The target is a gamma-butyrobetaine hydroxylase-like N-terminal domain-containing protein from Planctomycetota.

Target sequence: MNTNTPKVITKSDPARISIAWADGQSSSYSAAELRRICPCAHCVDELTGRKLLDPKTVPQDLLHRQVRLVGRYALRIEFSDGHQTGLYQFDFLRSHAPVDSAPTSGGTSQDQ

Starting minibinder, the first parent sequence: GPEDRYHAGNFFNGPGLDAILKKAASRRQIRSLMRAVARMPREERDAMLRAFEEHARDPRYRRRVRIARREFDAALAEAAQ

In silico complex, binder last:
């Protein structure tokens, strides 16, 4: 509950979103990373959990176009490919934070 | 600039039910969101209840409002245990 509470969310770079968490940790995500893990019903089959989105179709240079708060519990993100159905709970964002924040160094690992 | 950041004191701008109802959120996502709201302070829970009242008669969202309200009621019952 308290460790996954954001204090500051930075979206000034259209290719990235950064979150400083209340527990002092920080996370940084590329827009392409976020698009590839989108949990919406268009990207993940609601009944089976199977990934419907082929992540290879997401360009590496994808941008976010709109980032908006949903209550105190999620972000809504619209991307430069027109995809706008992603709701990203802060618990989800924290659990999917890259260990290495550099945009290209850990971009292939999605096991967690 | 400041418009490129959200700060903790500026986070609450309503319960976000409109965004939830318009998104292609899965049933699993709706349940997870409602559990998160049920654990919020009373002000936020009450704001969600008011949002349900406001959307109760909107035919565009009738099915999704029912799904979300059922999940919220279940989450409140869980939190009361």
């Amino acid at each position: 509950m308290n460790t996954n509470t954001p204090k500051v969310i930075t979206k000034s770079d259209p290719a990235r979103i950064s979150i400083a968490w209340a527990d002092g940790q920080s996370s940084s995500y590329s827009a392409a990373e976020l698009r590839r893990i989108c949990p919406c019903a268009h990207c993940v089959d609601e009944l089976t959990g199977r990934k419907l989105l082929d992540p290879k179709t997401v360009p590496q240079d994808l941008l976010h176009r709109q980032v908006r708060l949903v209550g105190r519990y999620a972000l809504r993100i619209e991307f430069s490919d027109g995809h706008q159905t992603g709701l990203y709970q802060f618990d989800f964002l924290r659990s999917h934070a890259p260990v290495d924040s550099a945009p290209t160094s850990g971009g292939t690992s999605q096991d967690q | 600039g400041p418009e490129d950041r959200y700060h903790a004191g500026n986070f609450f701008n309503g319960p976000g039910l409109d965004a939830i109802l318009k998104k292609a959120a899965s049933r699993r996502q709706i349940r997870s969101l409602m559990r998160a709201v049920a654990r919020m302070p009373r002000e936020e829970r009450d704001a969600m209840l008011r949002a349900f009242e406001e959307h109760a008669r909107d035919p565009r969202y009738r099915r999704r409002v029912r799904i979300a309200r059922r999940e919220f009621d279940a989450a409140l019952a869980e939190a009361a245990q």

All structures and binding outcomes here are computational predictions, with no experimental measurement behind them.

## Variant 1

Problem: The binder's loop residue Y6 lies against target I9, K11 and L69, and hydrogen-bonds to the backbones of I9 and V67. What does Y6→H do?

Solution: Predicted affinity is far lower with Y6→H, and the model cannot place the binder reliably. Histidine is shorter and more polar, so it probably neither covers the hydrophobic patch nor reaches target V67. The parent sequence stays.

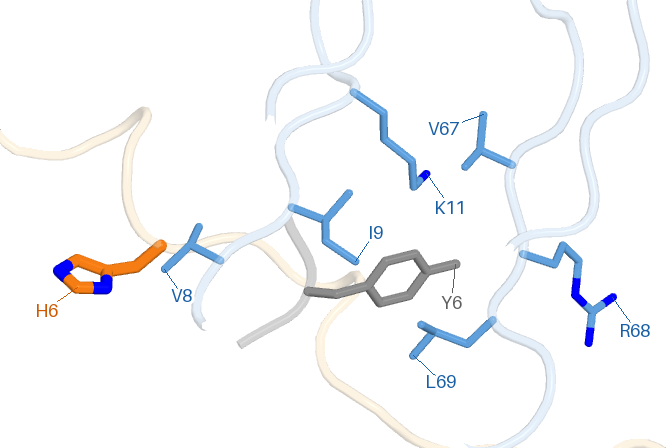
Y6→H is overlaid on the parent pose near target I9, K11, V67 and L69, with the old side chain gray, the new one orange and target residues blue. Only one of the repeated predictions is pictured each time, with dashes for its possible hydrogen bonds; the text follows the consensus of the predictions, so the two can differ.

## Variant 2

Problem: Two adjacent phenylalanines sit in the same binder loop. How does F11→M/F12→Y fare?

Solution: F11→M/F12→Y is predicted to be beneficial and becomes the parent sequence. M11 keeps the contacts with target P6 and I9, exchanging L69 for K7. Where F12 only grazes target R72, Y12 rests against both G71 and R72. Binder D4 gains a backbone hydrogen bond to target S12, while binder A8 loses its hold on target K7. Tyrosine may suit this partly polar surface, but neither swap is tested alone.

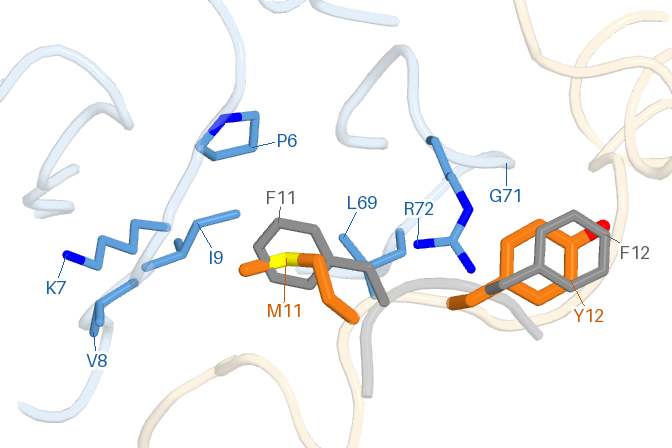
F11→M/F12→Y is shown with target P6, K7, I9, L69, G71 and R72.

## Variant 3

Problem: What follows when A24→G removes a methyl group from the loop after the binder's first helix?

Solution: A24→G is predicted to be neutral and is not kept. Glycine preserves the backbone hydrogen bond with target A41 but gives up the contact with T85. New contacts elsewhere, including binder M11 with target L69, may offset that loss.

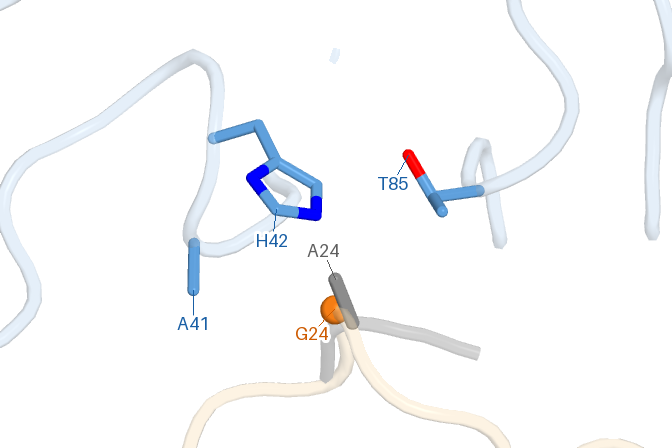
A24→G appears beside target A41, H42 and T85.

## Variant 4

Problem: Binder loop residues S26 and M40 touch target E46 and Y73, respectively. What is the effect of S26→H/M40→W?

Solution: With S26→H/M40→W, the variant is much less likely to bind, by the model, and is dropped. No dependable complex emerges. Both swaps add rigid rings at existing contacts, so crowding is plausible at either site.

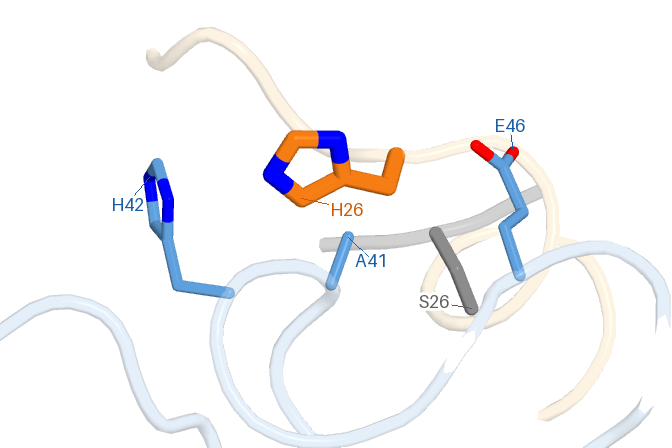
The S26→H swap is drawn with target A41, H42 and E46.

## Variant 5

Problem: How does E3→D/D4→L, in the binder's N-terminal loop, compare with the parent sequence?

Solution: E3→D/D4→L ranks lower and is set aside. In the parent sequence, E3 makes a backbone hydrogen bond to target K11, and D4 pairs with the backbones of target K11 and S12. Their replacements only brush the target, and binder Y6 loses its hydrogen bonds to target I9 and V67. Side chains influence backbone shape, so the pair may shift this loop out of alignment.

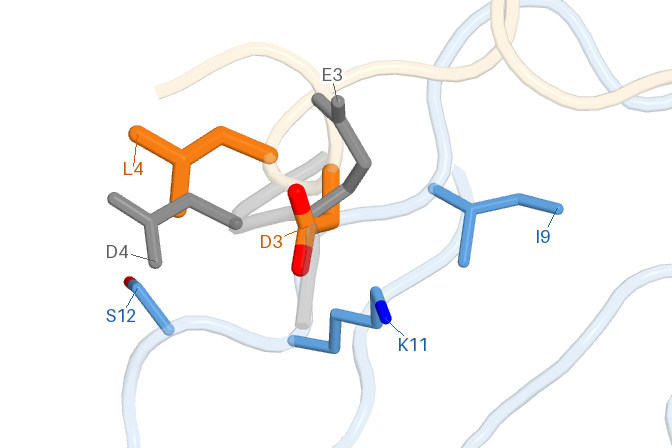
E3→D/D4→L is shown near target I9, K11 and S12.

## Variant 6

Problem: What happens when Y6→W puts a larger aromatic ring in the binder's loop?

Solution: Y6→W lowers predicted affinity, so tyrosine stays. W6 retains the backbone bond to target I9 and the packing against I9, K11 and L69, and also touches V67 and R68. However, the hydrogen bond to the V67 backbone disappears, as does the contact of binder I20 with target V70. Taken with the histidine result, this suggests that tyrosine's length and hydroxyl matter more than added surface.

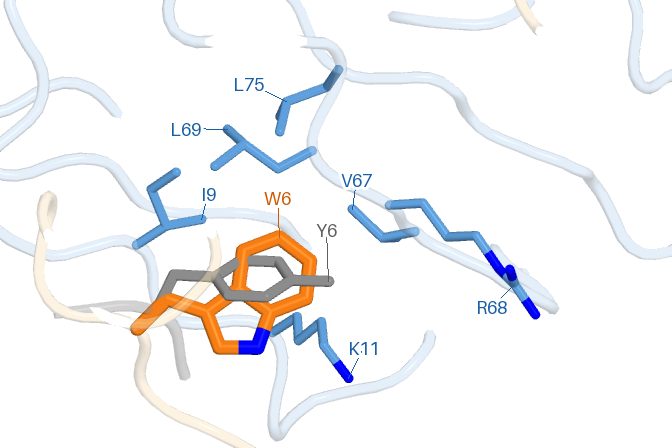
Y6→W is drawn among target I9, K11, V67, R68 and L69.

## Variant 7

Problem: E3→A/Q29→I puts nonpolar residues in the binder's N-terminal loop and second helix. How does it rank?

Solution: E3→A/Q29→I ranks below the parent sequence, which stands. A3 keeps the backbone hydrogen bond to target K11. Q29 touches target P39 and hydrogen-bonds to the L87 backbone, whereas I29 simply lies against target C40. Losing the glutamine amide is the likelier cause, though the swaps are not separated.

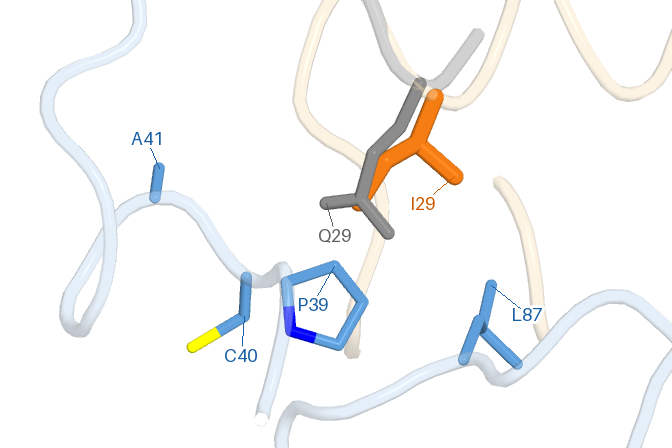
The Q29→I swap appears with target P39, C40, A41 and L87.

## Variant 8

Problem: L33, on the binder's second helix, rests against target Q89. What does L33→W bring?

Solution: L33→W is predicted to be strongly deleterious, and leucine is retained. The model finds no convincing bound arrangement. A helix offers little freedom to move a bulky indole aside, so tryptophan may force the surfaces apart.

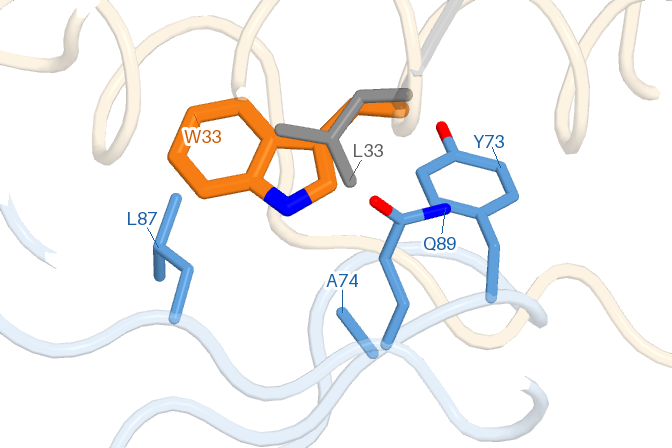
L33→W is overlaid on the parent pose beside target Y73, A74, L87 and Q89.

## Variant 9

Problem: M11→L/A36→S alters the binder's N-terminal loop and second helix. What is the result?

Solution: Predicted affinity is lower for M11→L/A36→S, and neither swap is kept. L11 touches only target L69, abandoning methionine's contacts with P6, K7 and I9. S36 gains a hydrogen bond to target Q89, which alanine hardly reaches, while binder D4 loses its bond to target S12. Branched leucine may follow the target strand less well than flexible methionine, but serine could also carry a cost.

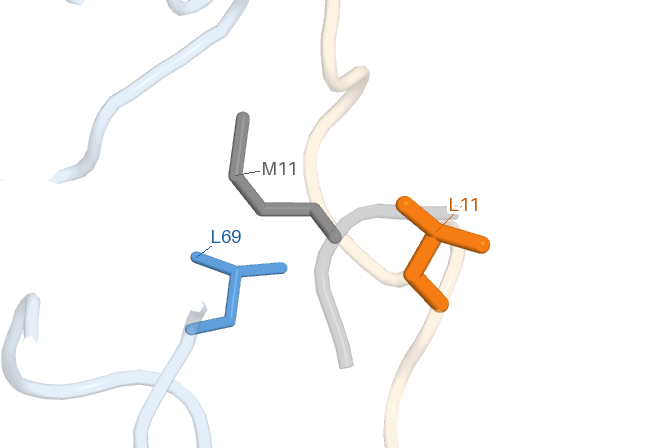
The M11→L swap is shown by target L69, with the parent binder overlaid on the new pose.

## Variant 10

Problem: Binder G16, in the loop before the first helix, only skims target V70, G71 and Y73. How does G16→A fare?

Solution: G16→A ranks far lower and is discarded. The binder's placement becomes uncertain, which glycine's sparse contacts do not explain. The loop may need backbone angles that favor glycine, or there may be no room for a methyl group.

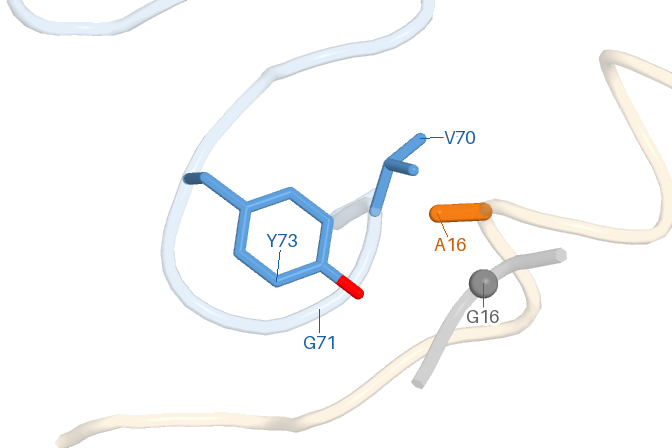
G16→A is superimposed on the parent pose near target V70, G71 and Y73.

## Variant 11

Problem: D4→F/E44→A removes two negative charges, from the binder's N-terminal loop and third helix. What does the model predict?

Solution: By the model, D4→F/E44→A is much less likely to bind, so both acids stay. The variant has no reliable docking position. In the parent sequence, D4 pairs with the backbones of target K11 and S12, and E44 forms a salt bridge with target R72. Alanine cannot make that bridge and phenylalanine may disturb the loop, so either could be responsible.

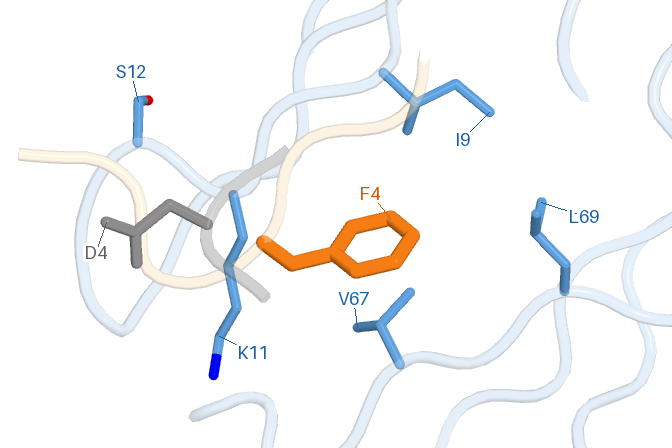
The D4→F swap is drawn with target I9, K11, S12, V67 and L69.

## Variant 12

Problem: What happens when G16→A/S32→E combines an earlier swap with a new charge on the binder's second helix?

Solution: G16→A/S32→E has far lower predicted affinity and is not adopted. No trustworthy complex results. Glutamate might disrupt the hydrogen bonding between the small S32 and target Q89, but G16→A alone already causes a large drop, leaving the effect of S32→E unknown.

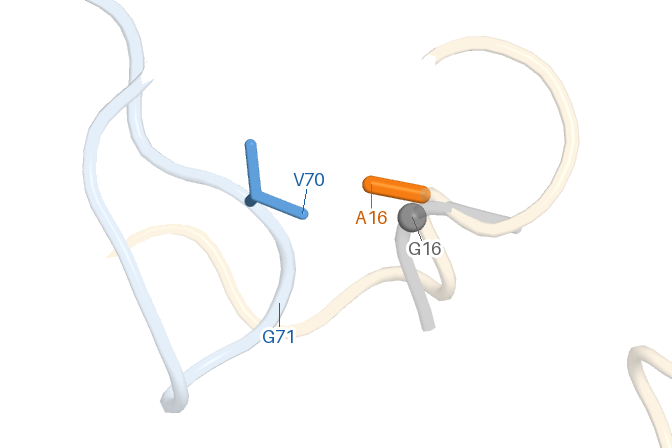
The G16→A swap appears next to target V70 and G71.

## Variant 13

Problem: Both swaps in H7→V/P15→N fall in the binder's long N-terminal loop. What is their effect?

Solution: H7→V/P15→N is predicted to be highly deleterious, and the parent sequence stands. The model settles on no clear binding mode. H7 scarcely meets target K7, while the backbone of P15 hydrogen-bonds to target Y73. Proline's ring may hold the loop in shape for that bond, although valine's part cannot be excluded.

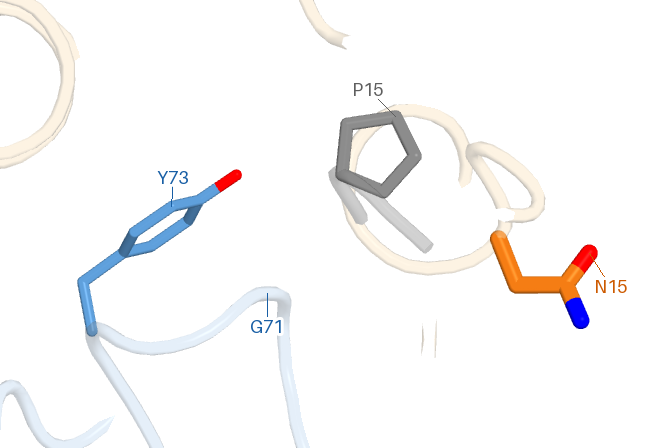
The P15→N swap is overlaid on the parent pose beside target G71 and Y73.

## Variant 14

Problem: A19, on the binder's first helix, sits against target V70. How does A19→V compare?

Solution: A19→V ranks far lower, so alanine remains. V19 meets target R76 and L87 instead of V70. Binder I20 also leaves target V70, and binder M11 loses target K7 and I9. The branched side chain seems too large for this close fit, shifting the binder enough to disturb distant contacts.

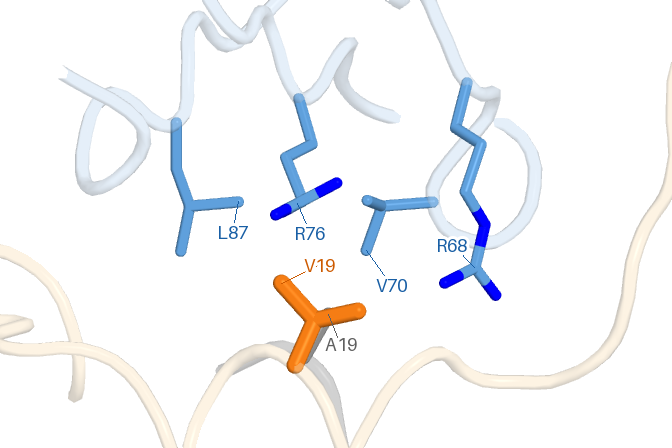
A19→V is shown among target R68, V70, R76 and L87.

## Variant 15

Problem: What does Y12→V do by replacing a ring in the binder's loop with a short branched side chain?

Solution: Predicted affinity falls with Y12→V, and tyrosine is kept. Y12 lies against target G71 and R72, but V12 only grazes L69 and G71. Nearby, binder G14 loses its backbone hydrogen bond to target G71. The ring probably supplies reach and steadies the loop, and renewed contacts with target K7 and V8 do not compensate.

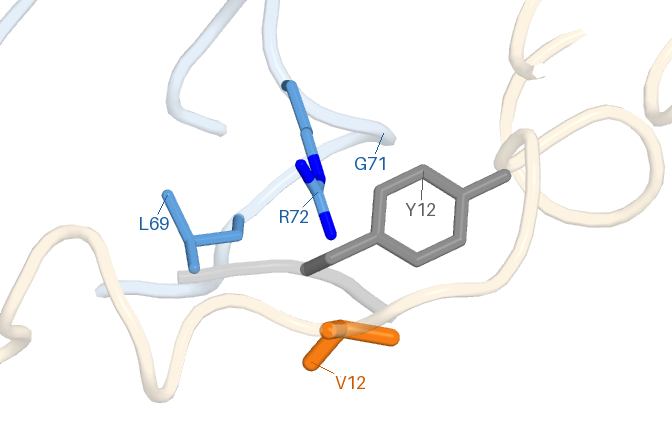
Y12→V is drawn beside target L69, G71 and R72.

## Variant 16

Problem: Y12→T/Q29→Y takes a ring out of the binder's loop and adds one to its second helix. How does it fare?

Solution: Y12→T/Q29→Y is far less likely to bind, by the model, and is dropped. Its position on the target is unresolved. Threonine probably shares valine's short reach, while tyrosine may be too bulky to reproduce glutamine's hydrogen bond to the backbone of target L87. Their separate costs are unknown.

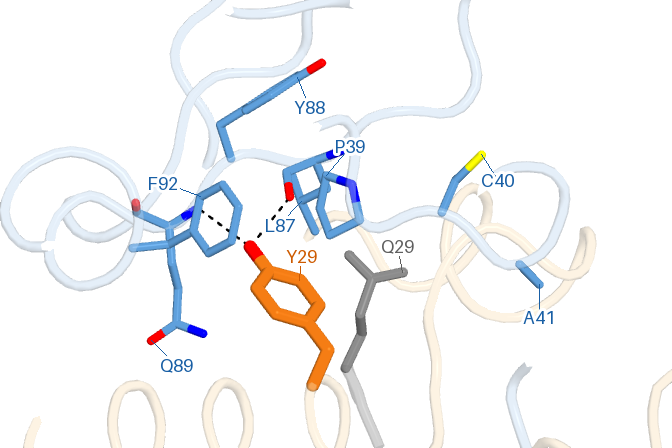
The Q29→Y swap appears with target P39, C40, A41, L87 and Q89.

## Variant 17

Problem: A25, in the loop between the binder's first two helices, has no consistent target contact. What does A25→S do?

Solution: Predicted affinity is far higher with A25→S, which becomes the parent sequence. S25 nestles against target A41 and hydrogen-bonds to its backbone. Binder S26 now hydrogen-bonds to target E46 instead of merely touching it, and binder R28 also meets E46. Binder I20 moves from target V70 to Y73, while binder K23 leaves target T85. The small hydroxyl appears to anchor the loop and position its neighbors.

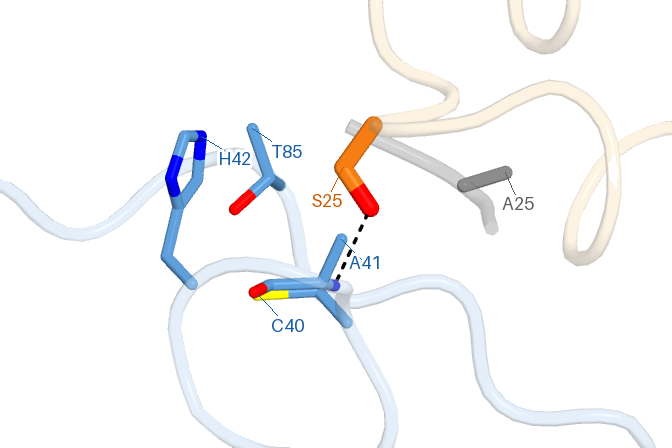
A25→S is shown with target C40, A41, H42 and T85.

## What the predictions favor

The best design carries F11→M/F12→Y/A25→S and ranks far higher than the start, with a confidently predicted interface.

Final sequence: GPEDRYHAGNMYNGPGLDAILKKASSRRQIRSLMRAVARMPREERDAMLRAFEEHARDPRYRRRVRIARREFDAALAEAAQ

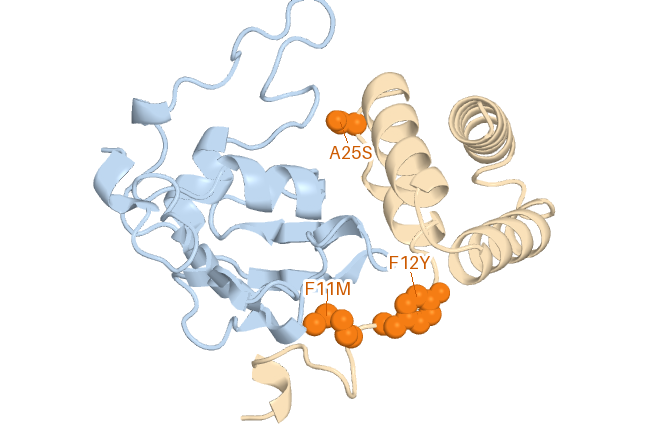
The whole final complex shows the target in pale blue and the binder in pale orange, with the side chains from F11→M/F12→Y/A25→S as orange spheres.

The predictions favor a binder loop that follows the target's N-terminal segment. Binder D4 and Y6 provide backbone pairing, with tyrosine also hydrogen-bonding to target V67, and the flexible M11 covers target P6 through I9. Target R72 is met by an aromatic ring at binder position 12 and an acid at 44.

Around target V70, Y73 and L87, the modelled interface uses nonpolar side chains of modest size: alanine at binder position 19 and leucine at 33, alongside I20, A36, V37 and M40. Small hydroxyl residues serve the polar sites, with binder S25, S26 and S32 bonding to target A41, E46 and Q89, respectively. Binder R39 adds a salt bridge to target D91.

The single swaps argue against enlarging binder G16, A19 or L33, exchanging Y6 for histidine or tryptophan, and shortening Y12. Paired swaps suggest, less firmly, keeping binder D4, P15, Q29 and E44, and avoiding rings at 26 and 40. Overall, the model favors preserved loop geometry and well-placed hydrogen bonds over added bulk.